# Reshaping a minibinder against a DUF4259 protein

The target is a DUF4259 domain-containing protein from Bacillota, possibly a single domain of the full protein. Its binding site is mostly helical and rich in aspartate and glutamate.

Target sequence: MGTWNAGIFDDDIALDIKAEFDDALAEGMTVKEATKQILESFEDVLEDDEESPIVYLALAALQLEKGEIQKNIKKKALQIIESEQGMERWEEAGAELLVQRKVILNELKRNLVQR

The starting design is a 67-residue minibinder that meets the site with two helices.

Starting sequence: PISIPRIRRIARLIARLILLIVVKRRLRRLGLIGTKEGKRIRREYYRIYMRRYFYRAEFYLLYYYYN

Backbone model:
Amino acid sequence: MGTWNAGIFDDDIALDIKAEFDDALAEGMTVKEATKQILESFEDVLEDDEESPIVYLALAALQLEKGEIQKNIKKKALQIIESEQGMERWEEAGAELLVQRKVILNELKRNLVQR
Amino acid sequence: PISIPRIRRIARLIARLILLIVVKRRLRRLGLIGTKEGKRIRREYYRIYMRRYFYRAEFYLLYYYYN
Repeated sequence: MGTWNAGIFDDDIALDIKAEFDDALAEGMTVKEATKQILESFEDVLEDDEESPIVYLALAALQLEKGEIQKNIKKKALQIIESEQGMERWEEAGAELLVQRKVILNELKRNLVQR
Repeated sequence: PISIPRIRRIARLIARLILLIVVKRRLRRLGLIGTKEGKRIRREYYRIYMRRYFYRAEFYLLYYYYN
């Protein structure tokens, strides 16, 4: 229901983060300010180890898109990818979807390492 | 004048607050605060209701500020 494919933004929470991030920038916030607002707004989601990867991976992808990746966001996203935290949802959906998710996350990892 | 992006941000805040209240009341009634099952219910509620609460809040804010 709330997750429909393997992409970083193929999830309702990730889409809400993107929308809030984009709206914050449209109001004139910096990438750093928008990120801080999202971390505060999604604090309840961040407290859930099964859901917190969605927040950090979305923020990492958004910051990369803007060319302004923050060290703490990069570090957290890399930790999540390397430990395979929060993969249960895609694993339960089937092997094909899980493989696609891993490919997408490895691509994100490669982009994060390149700076 | 208030911008559309700001209205959407306020609507998301309102929707999250409503969801938190609804979920906390249900979990307290069931004795599930802080449990694994309580977290599962909270995740399910977000996915079912968050968008509905957001659109309702957004609609009322747009009506209030632009009518």

All structures and effects on binding here are computed, so they are plausible estimates rather than measurements. Each trial modifies the best design so far, called the reference, and is compared with it.

## Pro5 to Asn and Lys39 to Leu

What happens when binder Pro5 becomes Asn and Lys39 becomes Leu? The design ranks far lower, with no reliable placement on the target. In the reference, Pro5 in helix 1 rests against target Asp23 and Ala26, while Lys39 in helix 2 only grazes target Glu47 and Asp48. Losing the rigid ring or the positive charge could be responsible, but the trial cannot separate them.

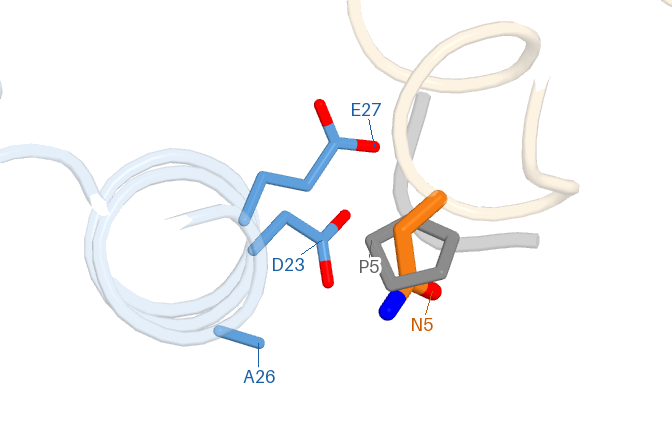
Binder Pro5 to Asn is shown near target Asp23, Ala26 and Glu27, with the old side chain gray, the new one orange and target residues blue. Dashes in these pictures mark polar contacts in a single prediction; the text follows the consensus of the predictions, so the two can differ.

## Arg9 to Leu

How does the binder fare with Leu in place of Arg9 in helix 1? Predicted binding is greatly reduced, and no dependable complex emerges. Arg9 forms a salt bridge, a pairing of opposite charges, with target Glu27 and a hydrogen bond with target Gln37. Leucine's hydrocarbon side chain can make neither, which probably explains the loss.

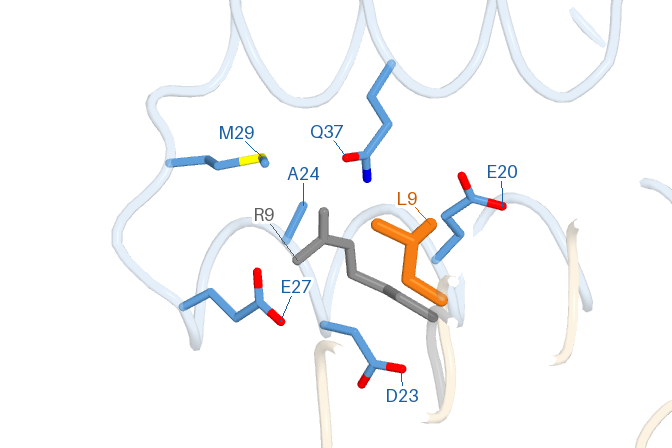
Binder Arg9 to Leu is shown with target Glu20, Asp23, Ala24, Glu27, Met29 and Gln37.

## Arg6 to Glu

What follows from changing binder Arg6 to Glu, also in helix 1? The replacement is computed to be strongly unfavorable, leaving the binder's position uncertain. Arg6 lies against target Glu27, so a glutamate here would likely face repulsion from a like charge.

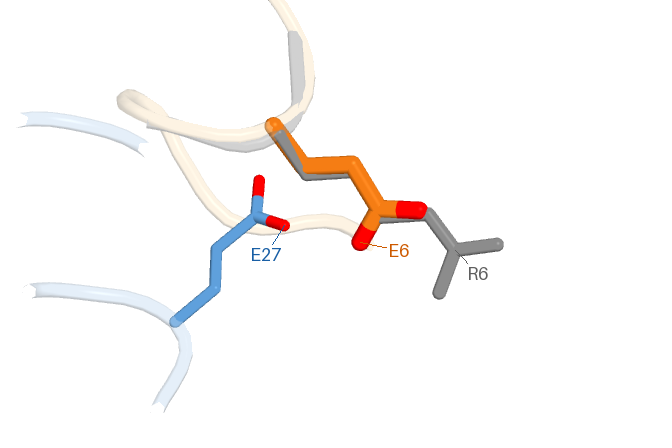
Binder Arg6 to Glu is shown beside target Glu27.

## Leu20 to Lys

What does Leu20 to Lys do in the binder's first helix? This design is predicted to bind more tightly and becomes the reference. Leu20 has no lasting target contact, whereas lysine brushes target Asp44. Elsewhere, binder Arg51 gains a hydrogen bond to the backbone of target Asp12. Since the lysine's own contact is light, general attraction to the acidic surface may contribute.

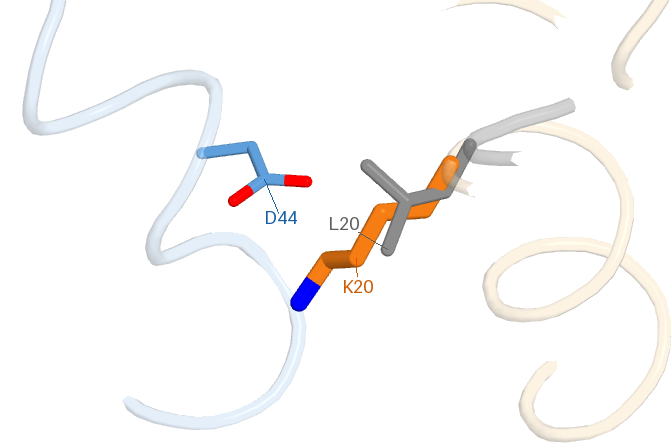
Binder Leu20 to Lys is shown beside target Asp44.

## Arg12 to Asn and Arg43 to Asp

How do binder Arg12 to Asn and Arg43 to Asp act together? They are expected to hurt badly, and the binder cannot be placed with confidence. Arg12 in helix 1 lies against target Ala19 and Glu20 and pairs with Asp23. Arg43 in helix 2 pairs with target Asp48 and touches Glu51. Both replacements remove a positive partner, and aspartate may add repulsion, but their shares are unknown.

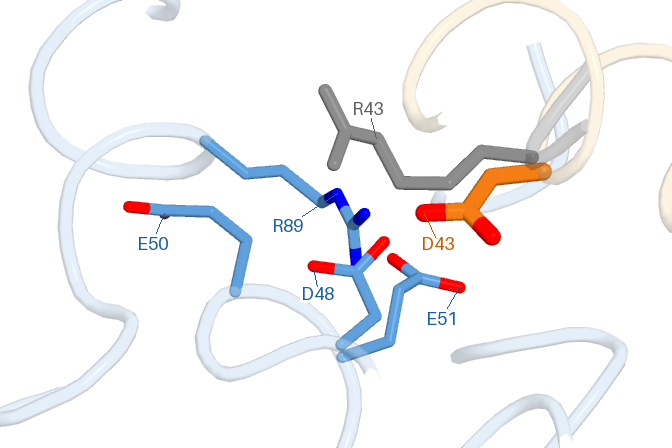
Binder Arg43 to Asp is laid onto the earlier design's pose, near target Asp48, Glu50, Glu51 and Arg89.

## Arg12 to Trp and Arg47 to Lys

What if binder Arg12 becomes Trp while Arg47 becomes Lys? The variant ranks far lower and has no trustworthy bound arrangement. Bulky, neutral tryptophan cannot reproduce Arg12's salt bridge to target Asp23. Lysine keeps the charge of Arg47 in helix 2, but may miss its bridges to target Asp11 and Glu51 and its hydrogen bond to the Gly2 backbone. Either replacement could account for the result.

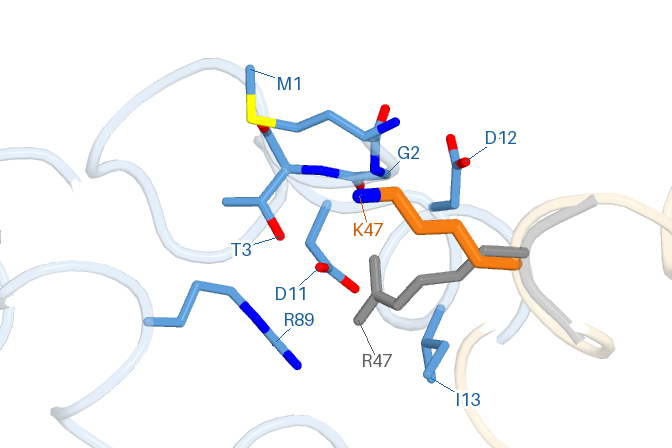
Binder Arg47 to Lys is laid onto the earlier design's pose, near target Gly2, Asp11, Ile13 and Arg89.

## Arg51 to Tyr

Where does binder Arg51 to Tyr, in helix 2, leave the design? It is predicted to bind much more weakly, with no settled placement. In this reference, Arg51 forms salt bridges with target Asp12 and Asp16 and a hydrogen bond to the Asp12 backbone. An uncharged ring presumably forfeits the bridges and may also fit poorly.

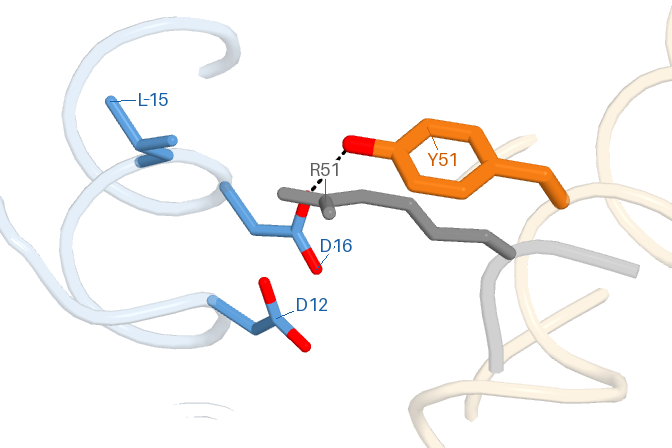
Binder Arg51 to Tyr is shown with target Asp12, Leu15 and Asp16.

## Arg42 to Phe and Arg47 to Ala

What comes of Arg42 to Phe and Arg47 to Ala in the binder's second helix? Predicted binding is improved, and both replacements are carried forward. Neither side chain at position 42 contacts the target consistently at this stage. Ala47 only skims target Gly2 and Asp12, giving up the bridges to Asp11 and Glu51 but also removing a positive charge close to target Arg89.

Other contacts shift: binder Lys36 gains salt bridges to target Glu88 and Glu92, binder Lys39 takes over target Asp48 from binder Arg43, and binder Arg51 loses its hydrogen bond. Reduced repulsion and this rearrangement may explain the gain, though the trial isolates neither replacement.

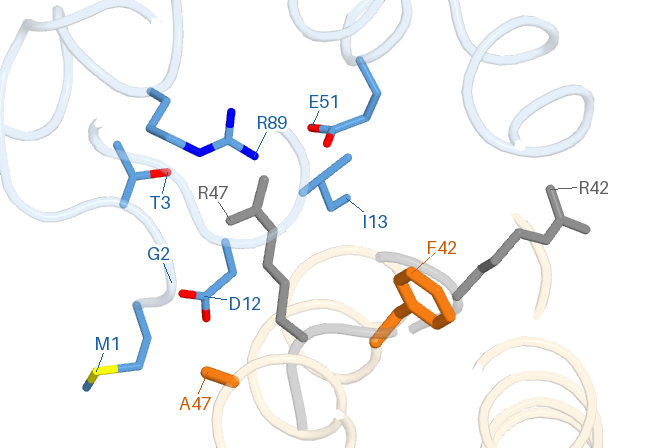
Binder Arg47 to Ala and Arg42 to Phe are shown with target Gly2, Asp12, Ile13, Glu51 and Arg89.

## Arg6 to Ser

How does Ser compare with Arg at binder position 6? It ranks lower. Arg6 now both rests on target Glu27 and forms a salt bridge with it, while serine offers a hydrogen bond. A short, neutral side chain appears to be only a partial substitute.

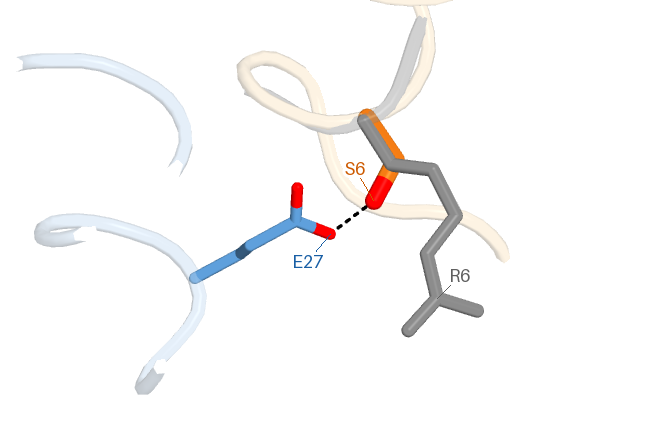
Binder Arg6 to Ser is shown beside target Glu27.

## Lys39 to Arg and Arg51 to Gln

What is the effect of binder Lys39 to Arg with Arg51 to Gln? The pair is computed to be favorable and enters the reference. Lys39 pairs only with target Asp48, whereas arginine bridges to both Asp48 and Glu88 and lies against Glu50 and Glu51. Its broad charged tip seems suited to this acidic cluster.

Arg51 no longer has a stable target contact, nor does glutamine, which may be why a replacement is tolerated there now. Binder Arg9 and Arg12 gain bridges to target Glu20, while binder Lys20 loses one to target Asp44.

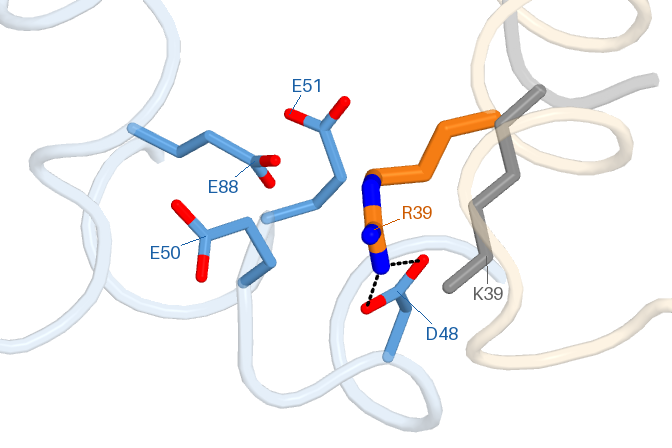
Binder Lys39 to Arg is shown with target Asp48, Glu50, Glu51 and Glu88.

## Phe42 to Arg

What happens if binder Phe42 returns to Arg? Predicted binding is sharply reduced. In the current reference, the ring sits against target Val45. Arginine trades that for a salt bridge with target Asp48, and contacts along helix 1 change too: binder Pro5 leaves target Asp23, and binder Arg9 loses target Glu20. The nonpolar contact apparently supports the overall fit better than another charge pair does.

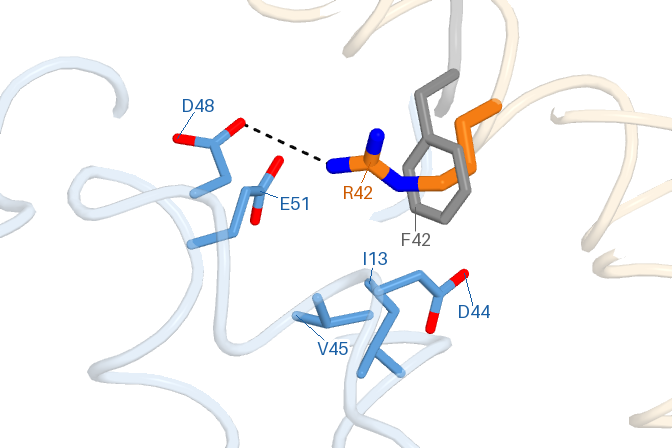
Binder Phe42 to Arg is shown with target Ile13, Asp44, Val45, Asp48 and Glu51.

## Arg6 to Gly and Phe42 to Arg

How does binder Arg6 to Gly fare alongside Phe42 to Arg? The combination is expected to hurt greatly. Glycine hardly reaches target Glu27, and position 42 again exchanges target Val45 for Asp48. Binder Arg9 and Arg12 both lose their bridges to target Glu20. Because Phe42 to Arg alone ranks far lower, glycine's own cost is unclear.

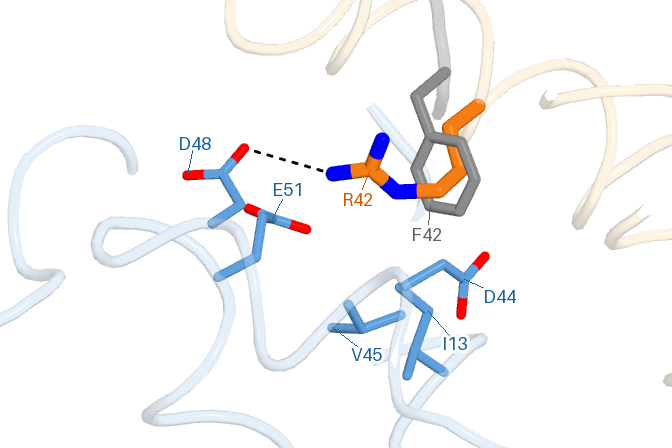
Binder Phe42 to Arg is shown in this variant with target Ile13, Asp44, Val45, Asp48 and Glu51.

## Arg39 to Lys

Does it matter if binder Arg39 goes back to Lys? The design is predicted to bind more weakly. Lysine keeps target Asp48 but loses the bridge to Glu88 and the contacts with Glu50 and Glu51. With Gln51 retained, this trial isolates a benefit of Arg39, probably from its reach and shape, since the charge is the same.

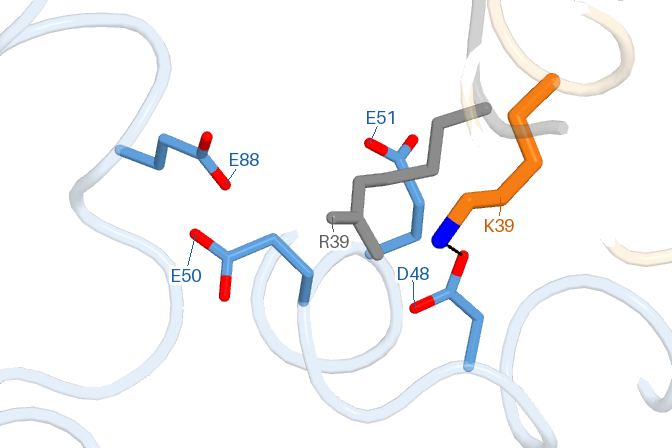
Binder Arg39 to Lys is shown with target Asp48, Glu50, Glu51 and Glu88.

## Arg12 to Glu

What does binder Arg12 to Glu do? It is computed to be highly unfavorable, and no convincing complex results. Arg12 bridges to target Glu20 and Asp23 and rests on Ala19. Glutamate would put a negative charge beside those acids, likely turning attraction into repulsion.

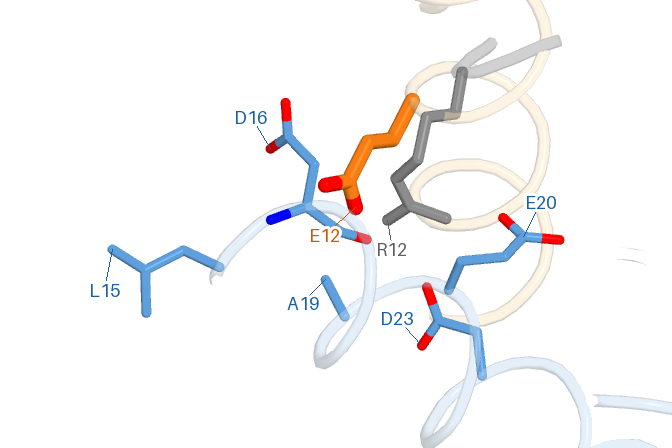
Binder Arg12 to Glu is laid onto the earlier design's pose, near target Ala19, Glu20 and Asp23.

## Arg39 to His

How does His perform in place of binder Arg39? The variant ranks lower. Histidine hydrogen-bonds to target Asp48 and touches Glu50, but makes neither of arginine's salt bridges. Being shorter and mostly neutral, it probably cannot span the cluster, and a new contact between binder Arg43 and target Glu51 does not make up the difference.

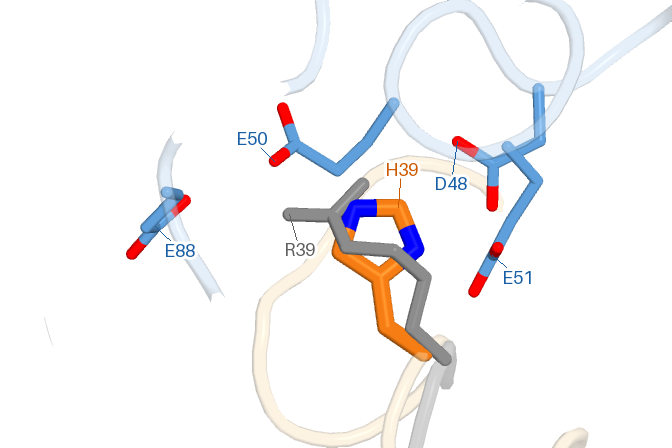
Binder Arg39 to His is shown with target Asp48, Glu50, Glu51 and Glu88.

## Leu19 to Pro and Lys36 to Tyr

What results from binder Leu19 to Pro with Lys36 to Tyr? Predicted binding is severely reduced, and the binder's placement becomes unreliable. Leu19 only brushes target Asp44, but proline could disrupt helix 1. In helix 2, tyrosine cannot keep Lys36's salt bridges to target Glu88 and Glu92. Either or both could cause the loss.

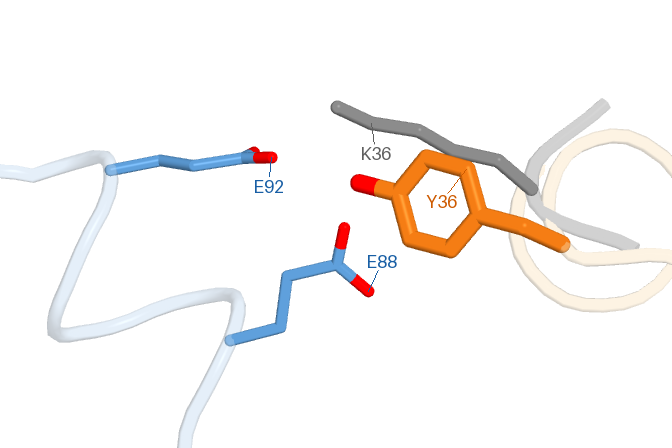
Binder Lys36 to Tyr is laid onto the earlier design's pose, near target Glu88 and Glu92.

## The resulting design and what the target wants

The best design carries Leu20 to Lys, Lys39 to Arg, Arg42 to Phe, Arg47 to Ala and Arg51 to Gln. It ranks far higher than the start, and its interface is predicted with confidence.

Final sequence: PISIPRIRRIARLIARLILKIVVKRRLRRLGLIGTKEGRRIFREYYAIYMQRYFYRAEFYLLYYYYN

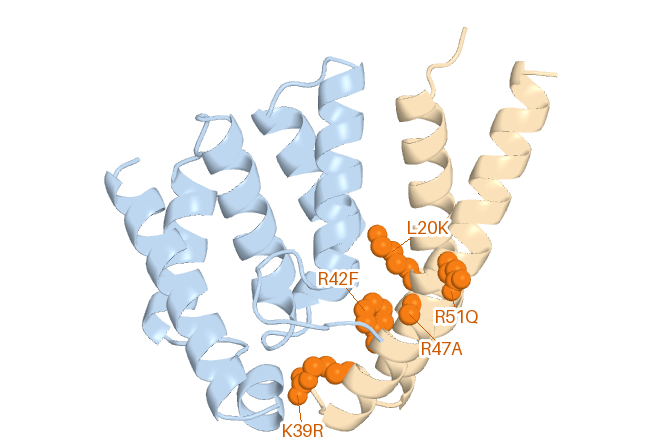
The whole final complex shows the target in pale blue and the binder in pale orange, with side chains that differ from the start as orange spheres.

The predictions favor long, positive side chains facing the target's acids. In binder helix 1, Arg6, Arg9 and Arg12 cover target Glu20, Asp23 and Glu27, while binder Lys20 ends up paired with target Glu43. In helix 2, position 39 favors arginine over lysine or histidine for reaching target Asp48 and Glu88. Binder Pro5, Lys36 and Arg43 also make contacts, but are tested only in paired replacements.

Positive charge is not favored everywhere. Binder position 42 does better with phenylalanine against target Val45, and positions 47 and 51 accept alanine and glutamine in this arrangement. The predictions argue against acids at binder positions 6 and 12, against neutral substitutes for the arginines at 6, 9 and 39, against arginine at 42 and, less certainly, against proline in the middle of helix 1.